# Mutating a minibinder against a phage minor tail protein

The target is a minor tail protein, or possibly one domain of it, from an unclassified member of the Caudoviricetes, the tailed phages.

Target sequence: MATRDKQKRRELVHALFTTAVEGGINYWAEVDEYRWSVPGSDPQVEDVDGFVAKILPSEGEWGVFDDEDKASLTIDRAVVERGLERWIEWMTTGKRNSLGAACEPASDEEWRRDPYSPSGPYWRQFLGDLQAQNWDAVDYDADLADAIVQLGLFDKVVYG

Starting binder, 69 residues: MRKYYRMLYSRASRKFHVYEYDRDRRIYRRIASFPERSDALAFRLRALASGDSFELSPDAFRALFEFLQ

The two are predicted to dock like this:
Amino acid sequence: MATRDKQKRRELVHALFTTAVEGGINYWAEVDEYRWSVPGSDPQVEDVDGFVAKILPSEGEWGVFDDEDKASLTIDRAVVERGLERWIEWMTTGKRNSLGAACEPASDEEWRRDPYSPSGPYWRQFLGDLQAQNWDAVDYDADLADAIVQLGLFDKVVYG
Amino acid sequence: MRKYYRMLYSRASRKFHVYEYDRDRRIYRRIASFPERSDALAFRLRALASGDSFELSPDAFRALFEFLQ
Repeated sequence: MATRDKQKRRELVHALFTTAVEGGINYWAEVDEYRWSVPGSDPQVEDVDGFVAKILPSEGEWGVFDDEDKASLTIDRAVVERGLERWIEWMTTGKRNSLGAACEPASDEEWRRDPYSPSGPYWRQFLGDLQAQNWDAVDYDADLADAIVQLGLFDKVVYG
Repeated sequence: MRKYYRMLYSRASRKFHVYEYDRDRRIYRRIASFPERSDALAFRLRALASGDSFELSPDAFRALFEFLQ
């Protein structure tokens, strides 16, 4: 049970990576290089552990990329895992504002009445499936993967 | 050795990027970009045709080329 859940979480994190890199982030970043296969395997075979991408954010998008040293960013397992943790915090607490950035929470009563996070049926379903550990039922879309990657990279949503 | 390519679209630049697998680095590296999908597919087809991994028959080649038109 715990071993199966660990493997399914690893597969979910890889699916979020793939969805983001191949689609979700393509409105604000160029993918310069990427890998989703294990070293030494057929490069067209998906690898749930050996993924990485080097991306170049669009020059027309600013915020955290205002200085000359911001040529590229790396998306790897740590980025996606951190993003997922931050996304869960965003959806389940008042500790992140409407852009997903850390903030001083209002009272618990006020936050419960008016949550800060964007809360459509699709994102609520994804949260529910995570909380119930329904890994096989989890559905990934491009907007969700994008938000998770941005939270991992920037600790907030910068684009979109 | 066989060559491997992938193609991804970028809405940020409105271009189709073509990636070639770099066996030494074990990573897909962007090697070309085109505003039109057909140009990216034609580039990929020509790159495959010039590689040592090509095993397509002349008829398969013609069919693939006509698909790109």

The site centres on a target strand running from Ala29 to Arg35, where acidic Glu30, Asp32 and Glu33 lie among Val31 and Tyr34. The target's helical Glu22 and Asn26 and its loop residues Tyr27, Trp28 and Trp36 extend this surface.

Every structure here is computed, and every binding outcome is inferred from those structures rather than measured. Each design is compared with the reference, the best design so far, and its mutation is carried forward only where stated.

## Design 1: R30H

What happens when histidine replaces Arg30 in the binder's third strand?

Prediction: R30H is a far poorer predicted binder. Arg30 forms salt bridges with target Glu30 and Asp32 and pairs its backbone with Asp32, whereas the variant cannot be placed reliably. Histidine, shorter and mostly neutral, probably suits this acidic patch less well.

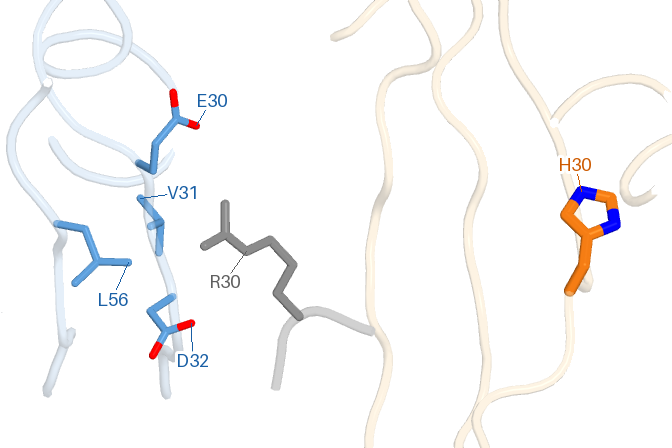
R30H laid onto the reference pose, with the old side chain gray, the new one orange, and target Glu30, Val31, Asp32 and Leu56 blue. These views use one predicted model apiece and draw its polar contacts as dashes; only those that persist from model to model count as bonds in the text.

## Design 2: L8I

How does isoleucine compare with Leu8 in the binder's first strand?

Prediction: With L8I, predicted affinity falls. Isoleucine keeps leucine's contacts with target Glu22 and Tyr34 and adds Val31, so the contacts alone do not explain the decline.

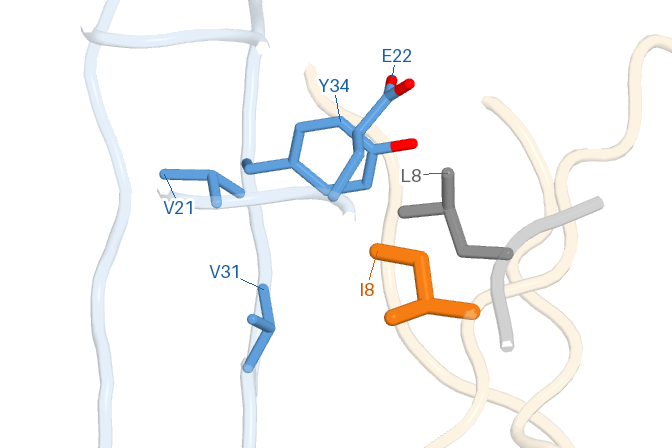
L8I beside target Val21, Glu22, Val31 and Tyr34.

## Design 3: R25H

What does histidine do in place of the binder's loop residue Arg25?

Prediction: R25H underperforms in silico. The salt bridge to target Glu33 gives way to a glancing contact with target Arg35. Binder Arg29 picks up Glu33, apparently without compensating, and binder Arg6 trades its hydrogen bond to target Tyr34 for packing.

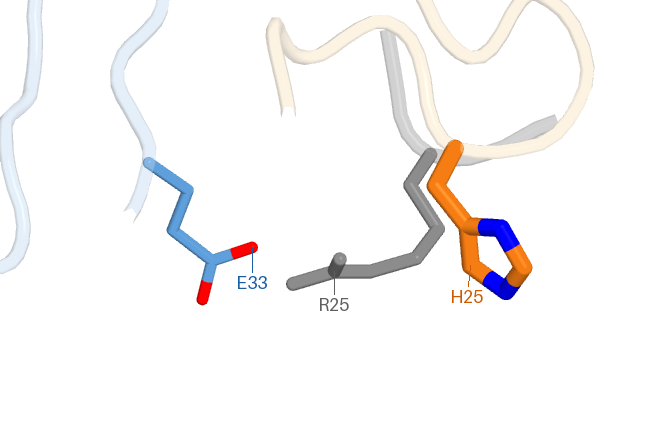
R25H with target Glu33.

## Design 4: A12L

What follows when the binder's loop residue Ala12 becomes leucine?

Prediction: A12L is a far better predicted binder and becomes the reference. Leucine retains alanine's backbone hydrogen bond with target Asn26 and contact with Tyr27, while also reaching target Trp28, Ala29, Glu30 and Ser58. It probably fills space that a methyl group leaves open, burying more nonpolar surface.

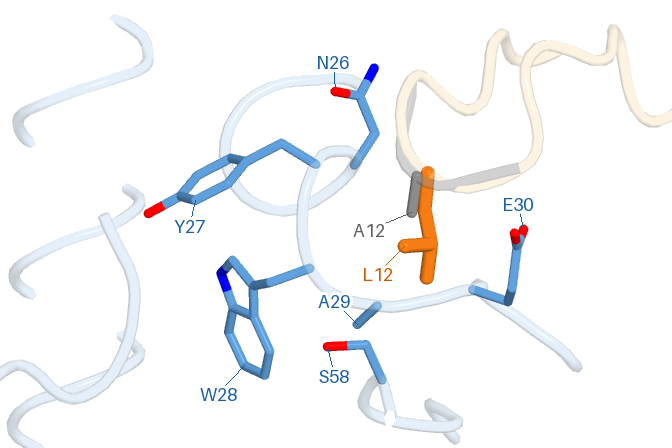
A12L among target residues Asn26 to Glu30 and Ser58.

## Design 5: I27Y

How does tyrosine fare in place of Ile27 in the binder's third strand?

Prediction: I27Y is predicted to be very damaging. Isoleucine rests against target Glu33 and Tyr34. Tyrosine adds target Arg35 and Val52, but binder Arg26 loses its backbone hydrogen bond to Arg35, suggesting that the ring disturbs the alignment of the strands.

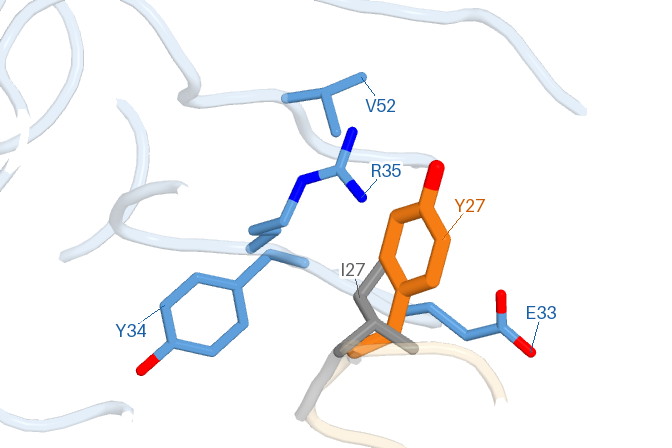
I27Y near target Glu33, Tyr34, Arg35 and Val52.

## Design 6: Y28R

What if Tyr28, next along that binder strand, becomes arginine?

Prediction: Predicted affinity falls sharply with Y28R. Tyr28 pairs its backbone with target Tyr34, lies against Tyr34 and Pro43, and hydrogen-bonds to target Gln44. No dependable arrangement emerges for the variant, perhaps because a flexible, charged chain cannot reproduce the ring's packing.

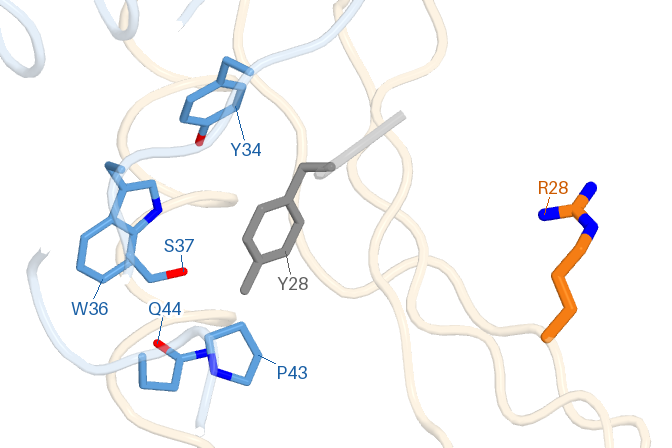
Y28R laid onto the reference pose, near target Tyr34, Pro43 and Gln44.

## Design 7: Y28W

How does a larger aromatic residue behave at binder position 28?

Prediction: Y28W underperforms badly in silico. Tryptophan preserves the backbone pairing and packing with target Tyr34 but lacks tyrosine's contacts with Pro43 and Gln44. Binder Arg29 also leaves target Glu33. The double ring may be too bulky to sit well here.

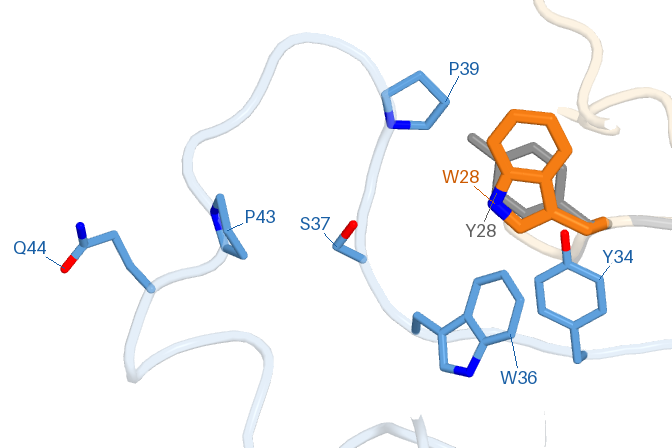
Y28W with target Tyr34, Trp36, Pro43 and Gln44.

## Design 8: Y28E

What is the effect of glutamate at the same binder position?

Prediction: Y28E is a much poorer predicted binder. Tyrosine lies against target Tyr34 and Pro43, while this variant's placement is uncertain. Since both charges fare poorly here, losing the ring is a plausible common cause.

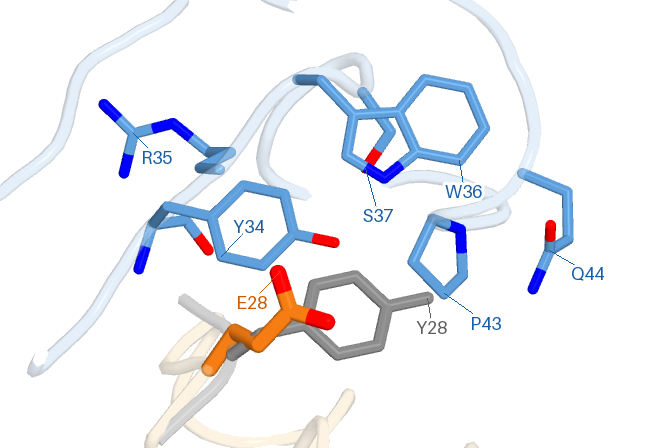
Y28E laid onto the reference pose, near target Tyr34, Arg35, Pro43 and Gln44.

## Design 9: I27D

What happens when binder Ile27 becomes aspartate?

Prediction: I27D lowers predicted affinity steeply. Where isoleucine packs against target Glu33 and Tyr34, aspartate touches Arg35 and brings a negative charge close to Glu33, which likely repels it. Binder Leu8 also loses target Tyr34, and new contacts elsewhere do not appear to compensate.

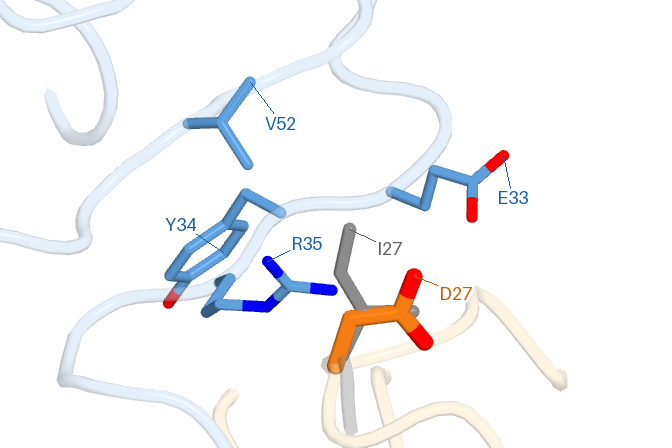
I27D beside target Glu33, Tyr34, Arg35 and Val52.

## Design 10: R25N

How does neutral asparagine compare with Arg25 in the binder's loop?

Prediction: R25N is predicted to be damaging. Like histidine, asparagine loses the salt bridge to target Glu33 and only grazes Arg35, while binder Arg29 takes over the bridge. Both results suggest a preference for a long, positive side chain here.

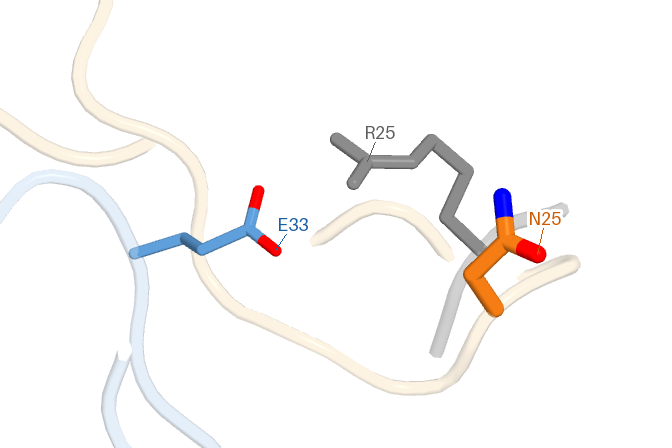
R25N with target Glu33.

## Design 11: L12G

What does glycine do in place of the binder's loop residue Leu12?

Prediction: L12G is a poorer predicted binder. The backbone bond with target Asn26 survives, but all of leucine's packing disappears. A new hydrogen bond from binder Arg11 to the backbone of target Gly24 seems insufficient to replace it.

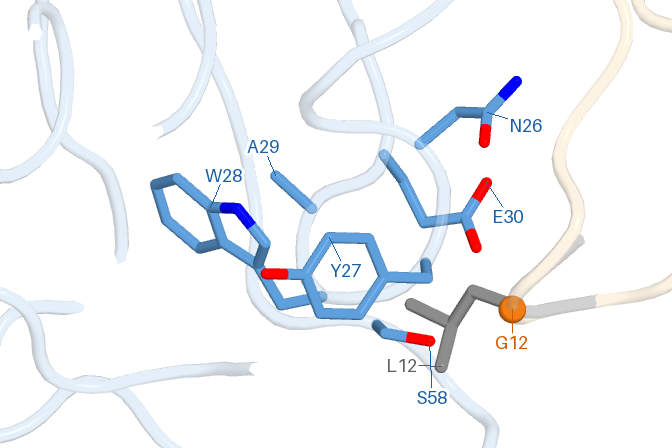
L12G among target residues Asn26 to Glu30 and Ser58.

## Design 12: S10R

What if Ser10 in the binder's first strand becomes arginine?

Prediction: S10R underperforms by a wide margin in silico. Serine hydrogen-bonds to target Glu30, whereas the variant has no reliably modelled position. Although its charge complements the site, arginine may simply not fit.

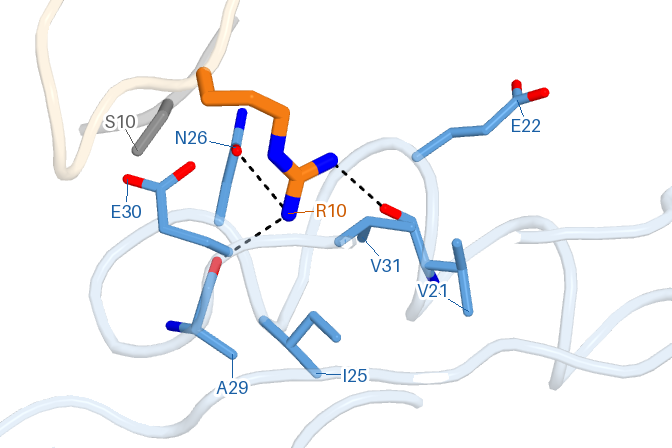
S10R laid onto the reference pose, near target Glu22, Asn26, Glu30 and Val31.

## Design 13: Y19F

What comes of removing the hydroxyl from Tyr19 in the binder's second strand?

Prediction: Predicted affinity falls with Y19F. The ring still meets target Val31 and Tyr34 but cannot hydrogen-bond to the Val31 backbone. Binder Arg6 also loses its salt bridge to target Glu22 and hydrogen bond to Tyr34, so the hydroxyl may help position the wider interface.

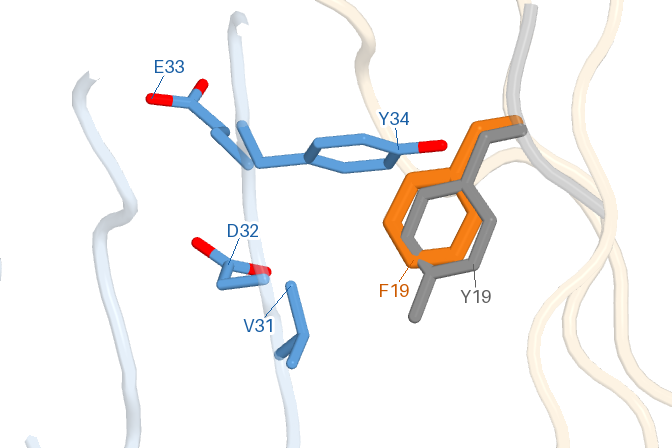
Y19F alongside target residues Val31 to Tyr34.

## Design 14: Y4I

How does isoleucine fare in place of Tyr4 in the binder's first strand?

Prediction: Y4I outperforms the reference in silico and is carried forward with A12L. Tyrosine touches target Pro43 and Gln44, while isoleucine makes no consistent target contact. Binder Leu8 gains target Val31 and binder Asp59 hydrogen-bonds to target Asn26, though binder Arg29 leaves target Glu33. The benefit may be indirect, through a shift in how the binder sits.

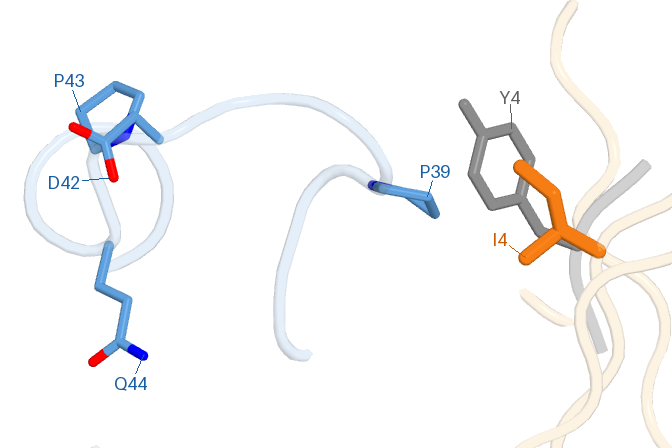
Y4I with target Pro39, Asp42, Pro43 and Gln44.

## Design 15: Y28F

What happens when binder Tyr28 becomes phenylalanine?

Prediction: Y28F is predicted to be tolerated, with about the same result, and the reference keeps tyrosine. Both residues pair backbones with target Tyr34 and rest against it, and phenylalanine adds target Trp36. In this reference Tyr28 already lacks its bond to target Gln44, which may make the hydroxyl dispensable.

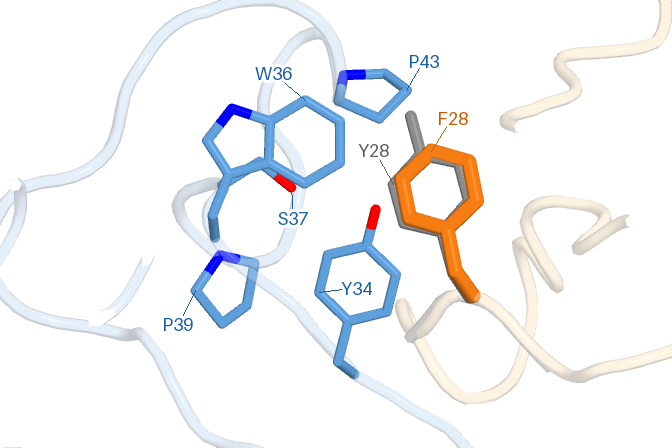
Y28F near target Tyr34, Trp36 and Pro43.

## Design 16: L8W

How does tryptophan compare with Leu8 in the binder's first strand?

Prediction: L8W is a far poorer predicted binder. It adds target Val21 to leucine's contacts with Glu22, Val31 and Tyr34, but binder Arg26 loses its backbone bond to target Arg35. The extra bulk may push the partners out of alignment.

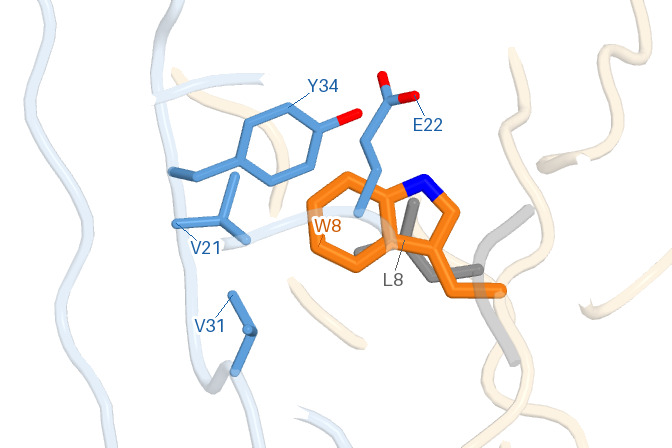
L8W beside target Val21, Glu22, Val31 and Tyr34.

## Design 17: I27L

What does leucine do in place of binder Ile27?

Prediction: I27L leaves predicted affinity about level, and the reference keeps isoleucine. Contacts with target Glu33 and Arg35 persist, while that with Tyr34 lapses. Similar size and nonpolar character seem to suffice.

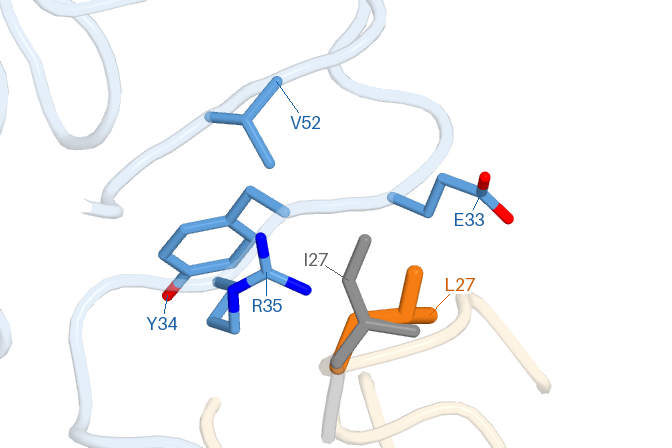
I27L near target Glu33, Tyr34, Arg35 and Val52.

## What this target wants from a binder

The best design overall is Y4I/A12L, a far better predicted binder than the start, with a confidently modelled interface.

Final sequence: MRKIYRMLYSRLSRKFHVYEYDRDRRIYRRIASFPERSDALAFRLRALASGDSFELSPDAFRALFEFLQ

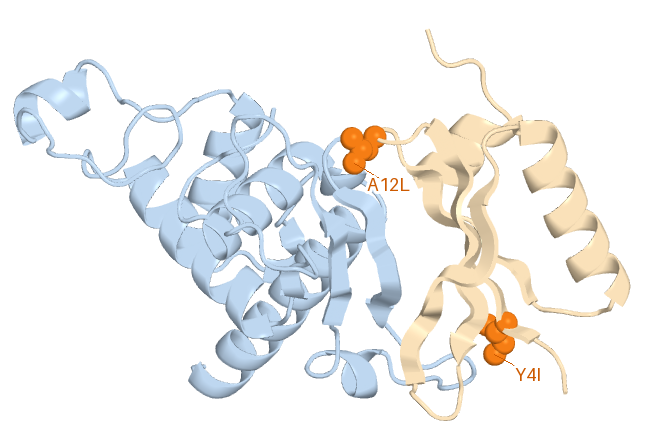
The final complex, with the target pale blue, the binder pale orange and the Y4I/A12L side chains as orange spheres.

The predictions favor an interface built on backbone hydrogen bonds, from binder positions 28 and 30 to target Tyr34 and Asp32, and from binder positions 11 and 12 to target Asn26. Around these, the binder's packing is best served by leucine at 12 and 8, isoleucine or leucine at 27, and tyrosine or phenylalanine at 28. Isoleucine is preferred to tyrosine at 4, even without a lasting target contact.

For polar contacts, they favor binder arginines at 25 and 30 facing the acidic strand, a small serine at 10 bonding to target Glu30, and a tyrosine hydroxyl at 19 reaching the backbone of target Val31.

They argue against giving the binder large rings at 8 or 27, isoleucine at 8, aspartate at 27, charge or tryptophan at 28, arginine at 10, or glycine at 12. Touching more target residues does not by itself raise predicted affinity: added bulk appears useful where there is room for it and the backbone bonds stay intact.